The binding site on this transcriptional repressor from a Tissierellia bacterium poses a problem of mixed chemistry. Along a mostly helical surface, acidic and basic side chains sit among small hydroxyl groups, a leucine, a valine and tyrosine rings. A binder has to cover the greasy parts without stranding the charges beside them.

The target sequence: MDIKKQLTQHGYKLTKPRQLIIDVLQDNHDRLLSVESLYEALDRAIDLSTVYRNLEVLDACGLIYRVQSGDKSLFKLICQTDHHHHLICLQCGSTQVIDYCPLPELGQIARQHDFEVAAHTLEVFGYCRDCRTRP

The starting binder, a 117-residue nanobody: QVQLQESGGGLVQPGGSLRLSCAASGSITDRVLVGWYRQAPGKQREPVAISITGGRLHYAEPVKGRFTISRDNAQNKVYLQMNSLKPEDTAVYYCWLDDLVTETKSWGQGTQVTVSS

The predicted pose of the binder on its target:
């Protein structure tokens, strides 16, 4: 994925703060980051409001994946060849990556509807081992 | 460029309440981030509360549960309700706006909040 090309196609530039945020997301492309984790990974060099603004821009350009876990938003960079799906605990917010992708089946369904798949998401919400003990 | 004007600051005793208001000269839409920062004497400006798109809110840890940010897009206003005020909340409070579409940021001139025992 050409990040600069995607930004330009949506009317945005690749600014220095935006590049720094992208760099942190690229260094952590295999996991989800909170805004707080991203801000600390940037060594707080970018103002918090600027971090939030840039995440909204990247989201609007389809460059990041957002997952809501309780009252926190978690983010990762979208990679066409290395995307992940998650089990998310509704009680404690724990997140576990799963090695399952439904894209082959979704691709078949999309072809039946003369539809081209550009992106997909799959999140599974439930309760982890520690939280699922209830009467 | 959007102009911002804060009001509602003043002197208050510890435990008291104040409500800050910020009037914007232009439209506050769902594509605009708005918030409040503060700067205490001799310290760097720090975030207090941010109203994000989609109704999401962020509060700095020292103010969680005591401060509430709200926005009235129809009237182009942003508010900060400050309850249970403490001396460490003494600062100049700045209203702030960032337009996601134009990527321009605007700051108000600030309003002094003093919490004195």
């Amino acid at each position: 994925m050409d990040i600069k090309k995607q930004l330009t196609q949506h009317g945005y530039k690749l600014t220095k703060p935006r590049q720094l945020i992208i760099d942190v997301l690229q260094d952590n492309h295999d996991r989800l980051l909170s805004v707080e984790s991203l801000y600390e990974a940037l060594d707080r060099a970018i103002d918090l409001s600027t971090v939030y603004r840039n995440l909204e821009v990247l989201d609007a350009c389809g460059l990041i994946y957002r997952v809501q876990s309780g009252d926190k938003s978690l983010f990762k960079l979208i990679c066409q060849t290395d995307h992940h799906h998650h089990l998310i605990c509704l009680q404690c917010g724990s997140t576990q990556v799963i090695d399952y992708c439904p894209l082959p089946e979704l691709g078949q369904i999309a072809r039946q509807h003369d539809f081209e798949v550009a992106a997909h998401t799959l999140e599974v919400f439930g309760y982890c081992r520690d939280c699922r003990t209830r009467p | 460029q959007v102009q911002l004007q804060e009001s509602g600051g003043g002197l208050v005793q510890p435990g008291g309440s104040l409500r800050l208001s910020c009037a914007a000269s232009g439209s506050i839409t769902d594509r605009v981030l708005v918030g409040w920062y503060r700067q205490a004497p001799g310290k760097q400006r720090e975030p207090v509360a941010i109203s994000i798109t989609g109704g999401r809110l962020h509060y700095a840890e020292p103010v969680k549960g005591r401060f509430t940010i709200s926005r009235d897009n129809a009237q182009n206003k942003v508010y900060l309700q400050m309850n249970s005020l403490k001396p460490e909340d003494t600062a100049v409070y700045y209203c702030w706006l960032d337009d996601l579409v134009t990527e321009t940021k605007s700051w108000g001139q600030g309003t002094q909040v003093t919490v004195s025992s």

Residues are numbered sequentially along each chain, with no antibody numbering scheme. All structures and binding outcomes here are computed, not measured. Each candidate makes one edit to the parent, meaning the best design so far.

## L33N in CDR1

The binder's Leu33 rests against the target's Tyr52 and Arg53. How does L33N compare with the parent? It is predicted to bind worse, and has no reliable pose. Asparagine is close to leucine in size but polar, so it probably makes a poor cover for a ring and the carbon stem of an arginine.

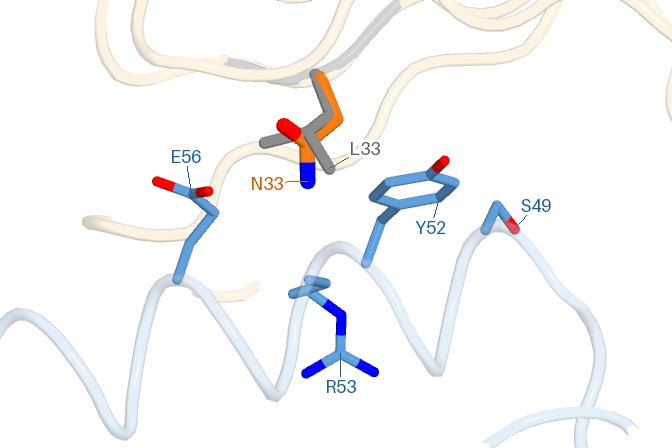
L33N laid onto the parent's pose near target Tyr52 and Arg53, with the old side chain gray, the new one orange and the target blue. Each close-up shows one of several predicted models, with close polar atoms joined by dashes; some don't hold up in repeat predictions, and the text doesn't count them.

## L100M in CDR3

The binder's Leu100 touches target Glu56 and Val57. Is L100M worth pursuing? Yes, predicted binding improves, and it becomes the parent. Methionine keeps both contacts and also reaches target Arg53. Its longer, unbranched chain may follow the helix surface more easily.

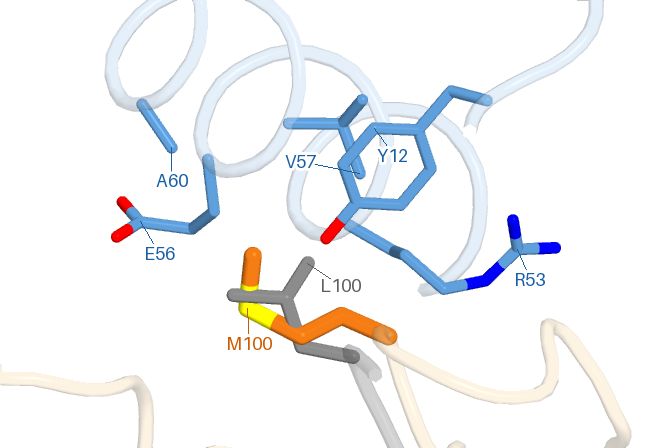
L100M with target Arg53, Glu56 and Val57.

## D98P in CDR3

The binder's Asp98 lies against target Arg53 and forms a salt bridge with it. Is D98P predicted to be the better binder? No, it is far worse, with no trustworthy pose. Proline removes the charge and constrains the backbone, and either change could be responsible.

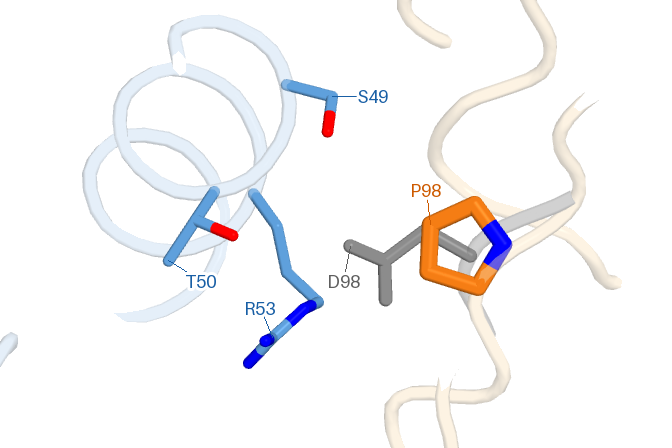
D98P laid onto the parent's pose near target Ser49, Thr50 and Arg53.

## W96F in CDR3

The binder's Trp96 sits against target Ser49. Does W96F make a better binder? In the prediction it does, and the edit is carried forward. Phenylalanine keeps the contact, and the binder's Ile50 now touches Ser49 too. The smaller ring may let the two surfaces settle closer.

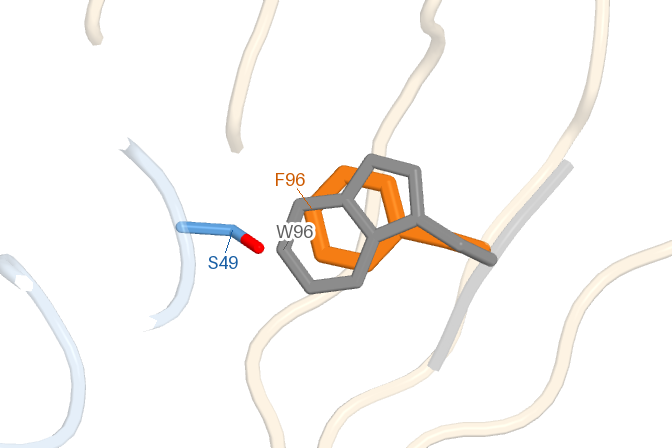
W96F beside target Ser49.

## I52A in CDR2

The binder's Ile52 spans target Tyr52 and Glu56. How does I52A measure up to the parent? Its predicted binding is worse. Alanine still touches Tyr52 but cannot reach Glu56. Elsewhere, the binder's His58 gains a hydrogen bond to target Glu36 and its Met100 gains contact with target Arg53, but these apparently do not repay the lost packing.

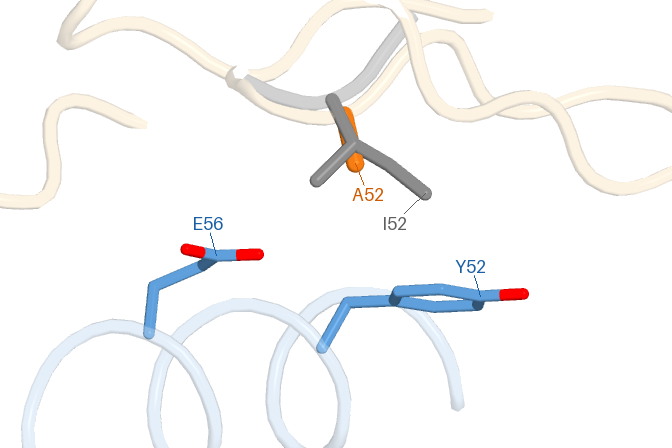
I52A with target Tyr52 and Glu56.

## H58L in CDR2

The binder's His58 touches target Leu48 and Tyr52, and hydrogen-bonds to the tyrosine. Is H58L worth taking further? No, it is predicted to bind far worse, and its placement is uncertain. Leucine offers a greasy surface but neither a flat ring nor a hydrogen-bonding group, and both may matter here.

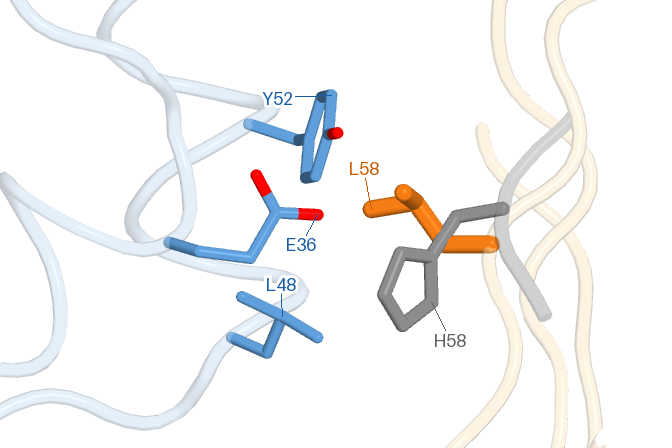
H58L with target Glu36, Leu48 and Tyr52.

## V34A in CDR1

The binder's Val34 makes no consistent contact with the target. Is V34A predicted to bind better? Yes, and it becomes the new parent. Alanine makes no consistent contact either, so the interface does not explain the gain. An indirect effect on how neighboring Leu33 sits is possible, but that is a guess.

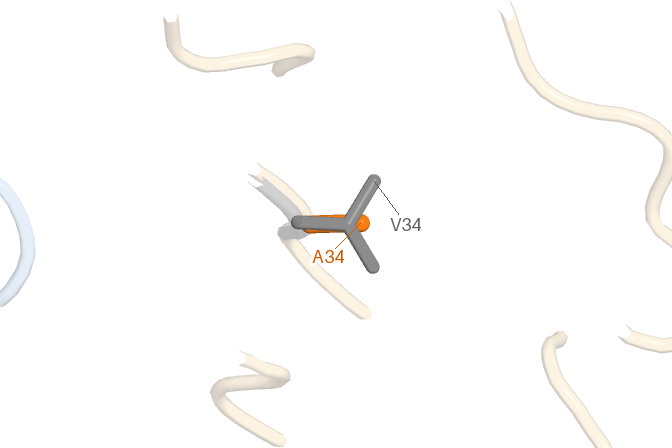
V34A, with no target residue close enough to draw.

## I52G in CDR2

The binder's Ile52 still lies across target Tyr52 and Glu56. Does I52G improve the binder? No, it makes a far worse one in the prediction. Glycine holds neither contact, although the binder's His58 again picks up target Glu36. Alanine loses one partner and glycine both, with a larger penalty, which suggests that this space needs filling. Glycine may also loosen the loop.

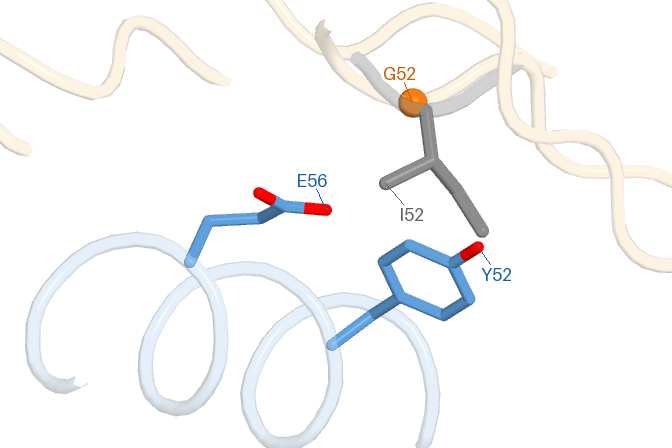
I52G with target Tyr52 and Glu56.

## R56L in CDR2

The binder's Arg56 forms a salt bridge with target Glu56, while also lying against the like-charged target Arg66. Where does R56L stand against the parent? It is predicted to bind far worse. Leucine keeps the Arg66 contact and removes the repulsion, but gives up the salt bridge. Pairing with Glu56 seems to be worth more than the nearby positive charge costs.

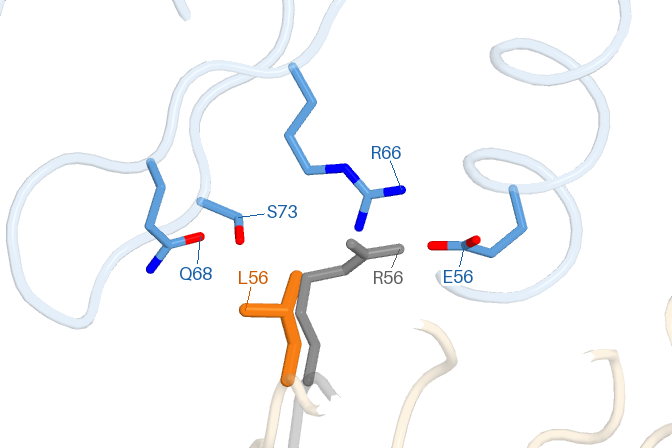
R56L with target Glu56 and Arg66.

## E103D in CDR3

The binder's Glu103 forms salt bridges with target Arg18 and Arg53, and presses against Tyr12 and Arg53. Is E103D worth pursuing? Not for binding, which is predicted to be about the same, so the parent stays. Aspartate keeps both bridges but loses the packing. A backbone hydrogen bond that the parent makes from Met100 to target Tyr12 also goes. Charge appears to matter more than length here.

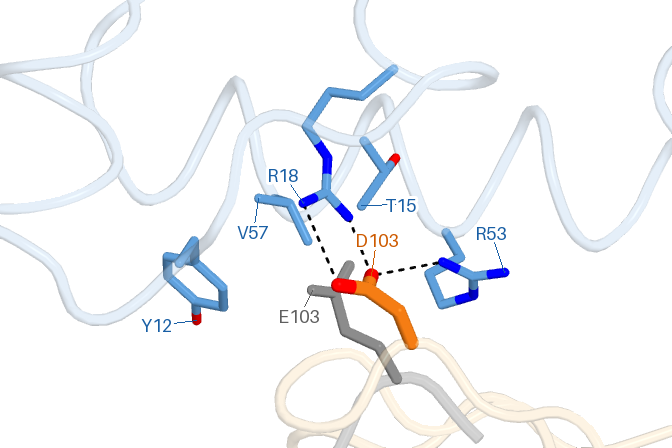
E103D with target Tyr12, Arg18 and Arg53.

## D99Y in CDR3

The binder's Asp99 only grazes target Arg53. Is D99Y predicted to be the stronger binder? No, it comes out worse. The tyrosine ring gains no real purchase on Arg53, and the backbone hydrogen bond from binder Met100 to target Tyr12 disappears. E103D loses that bond without a clear penalty, so the cause may lie instead in loop shape or the loss of negative charge.

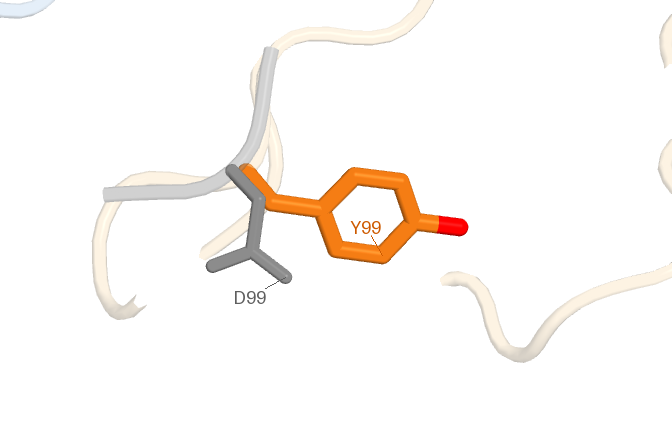
D99Y, with no target residue near enough to show.

## H58W in CDR2

The binder's His58 combines contact with target Leu48 and Tyr52 with a hydrogen bond to the latter. Does H58W make a better binder? No, a worse one by prediction. Tryptophan touches both residues but misses the hydrogen bond. Its penalty is smaller than leucine's, which suggests that a ring does part of the job and histidine's polar contact adds to it.

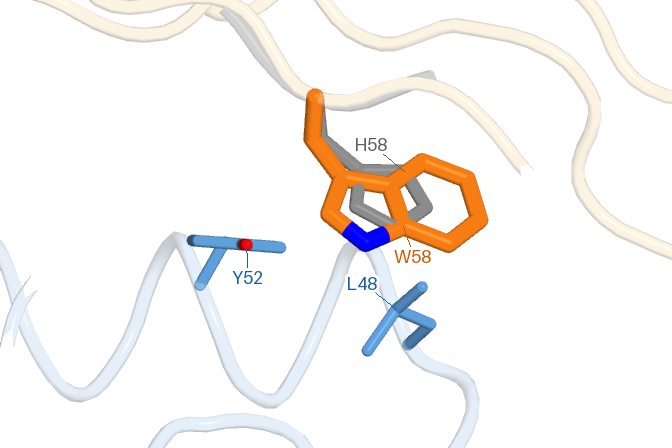
H58W with target Leu48 and Tyr52.

## D98I in CDR3

The binder's Asp98 remains paired with target Arg53. How does D98I compare with the parent? Predicted binding is far worse, and no dependable pose emerges. Isoleucine lacks proline's backbone ring yet also does badly, pointing to the missing salt bridge as the likely shared cause.

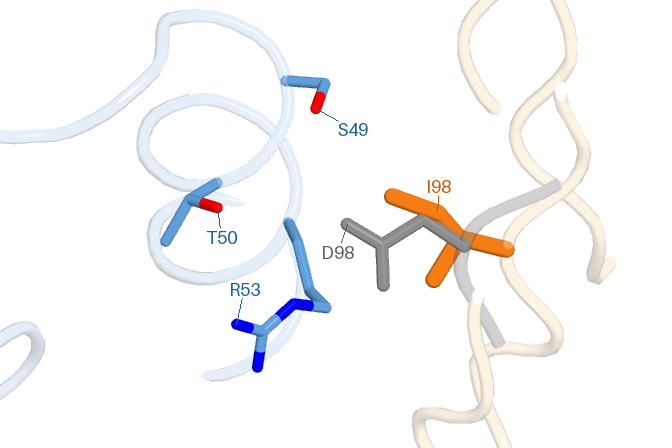
D98I with target Ser49, Thr50 and Arg53.

## L33Y in CDR1

The binder's Leu33 covers parts of target Tyr52 and Arg53. Is L33Y worth following up? No, it is predicted to bind far worse, without a settled pose. An aromatic ring can in principle stack on either partner, but tyrosine may be too bulky for the space between the proteins.

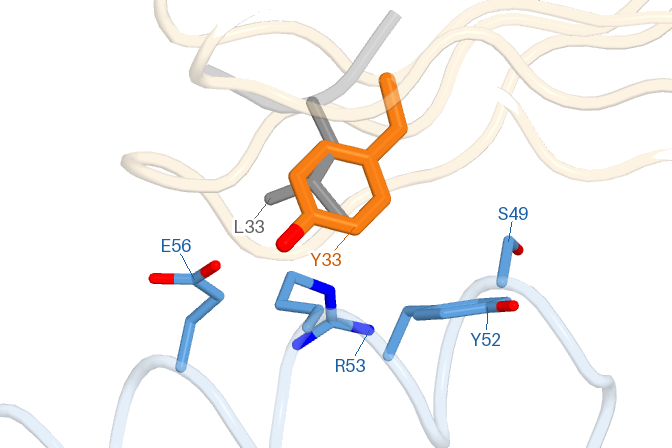
L33Y with target Tyr52, Arg53 and Glu56.

## L33D in CDR1

One of the binder's Leu33 contacts, target Arg53, is positively charged, while the other, Tyr52, is neutral. Is L33D predicted to bind better? No, far worse, and the model cannot place it reliably. Aspartate probably pays heavily for shedding water here. Arg53 already has two acidic partners, and target Glu56 is nearby to repel the new charge.

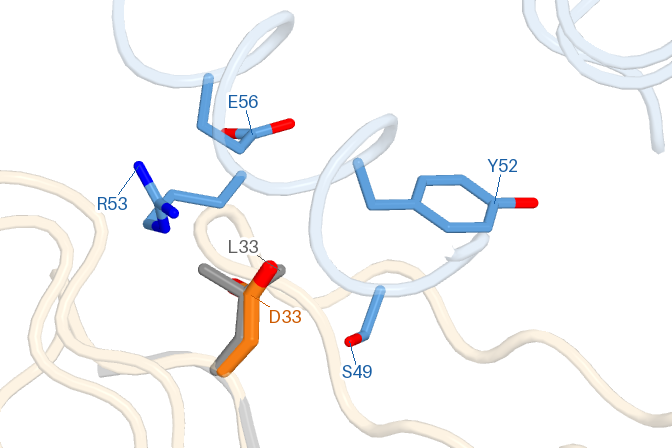
L33D laid onto the parent's pose near target Tyr52, Arg53 and Glu56.

## L33V in CDR1

The binder's Leu33 reaches both Tyr52 and Arg53 on the target. Does L33V make this a better binder? No, the prediction is worse. Valine keeps the Arg53 contact and loses Tyr52. It is nonpolar like leucine but one carbon shorter, and apparently cannot span the two.

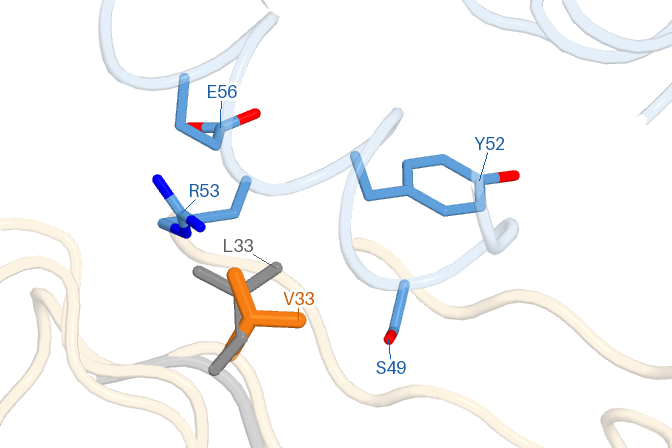
L33V with target Tyr52 and Arg53.

## L33F in CDR1

The binder's Leu33 meets target Tyr52 and Arg53 with a branched, nonpolar tip. How does L33F fare against the parent? It is predicted to bind far worse. Phenylalanine touches both residues and adds target Glu56, while binder Met100 loses its backbone hydrogen bond to target Tyr12. More contact need not mean a better fit. As with tyrosine, the ring probably crowds the interface.

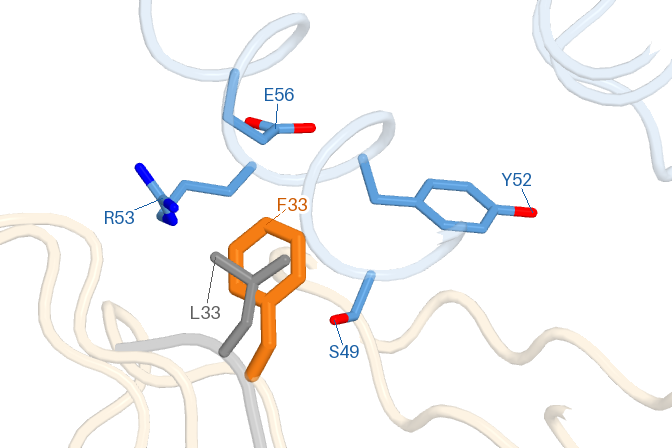
L33F with target Tyr52, Arg53 and Glu56.

## I50T in CDR2

The binder's Ile50 nestles against target Leu48, Ser49 and Tyr52. Is I50T worth pursuing? No, predicted binding is far worse, and the pose is unreliable. Threonine keeps the branch near the backbone but is smaller and carries a hydroxyl, which likely suits this largely greasy patch poorly.

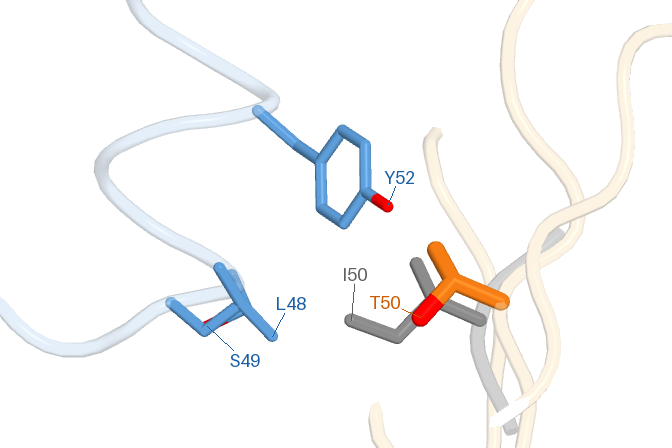
I50T with target Leu48, Ser49 and Tyr52.

## What this target wants

The best design carries V34A+W96F+L100M. It is predicted to bind far better than the starting nanobody, though confidence in its modelled interface is only moderate.

Its sequence: QVQLQESGGGLVQPGGSLRLSCAASGSITDRVLAGWYRQAPGKQREPVAISITGGRLHYAEPVKGRFTISRDNAQNKVYLQMNSLKPEDTAVYYCFLDDMVTETKSWGQGTQVTVSS

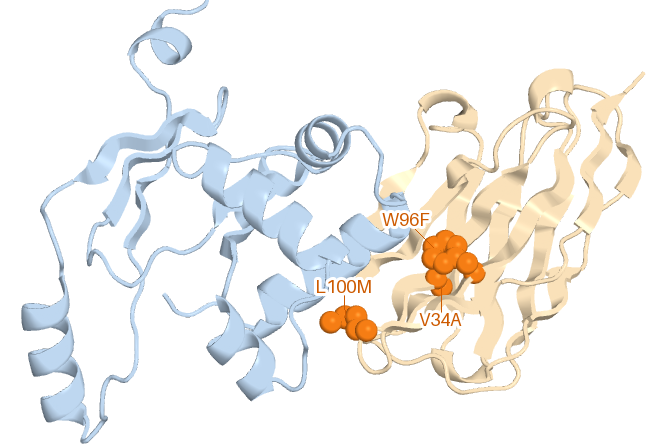
The whole final complex, with the target pale blue, the binder pale orange and the side chains that differ from the start as orange spheres.

The predictions favor closely fitted packing around the target's Leu48 and Tyr52. On the binder, that means isoleucine at positions 50 and 52, and a histidine at 58 that can both pack and hydrogen-bond. Position 33 prefers leucine to every shorter, polar, charged or aromatic replacement tried.

They also favor opposite charges for the target's charged residues. Binder Asp98 pairs with target Arg53, and binder Arg56 with target Glu56. An acid at binder position 103 serves target Arg18 and Arg53, with glutamate and aspartate about equal. The binder's Tyr37 and Lys105 make polar contacts around target Asp47 and Ser49, and its Thr53 hydrogen-bonds to target Glu56, but none of these is tested by an edit.

The predicted gains come from modest changes among nonpolar side chains in the binder: flexible methionine at 100, the smaller phenylalanine ring at 96 and, for unclear reasons, alanine at 34. The predictions argue against trading a salt bridge for a greasy group, shrinking the isoleucines, putting polar groups at 33 or 50, and introducing large rings at 33, 58 or 99.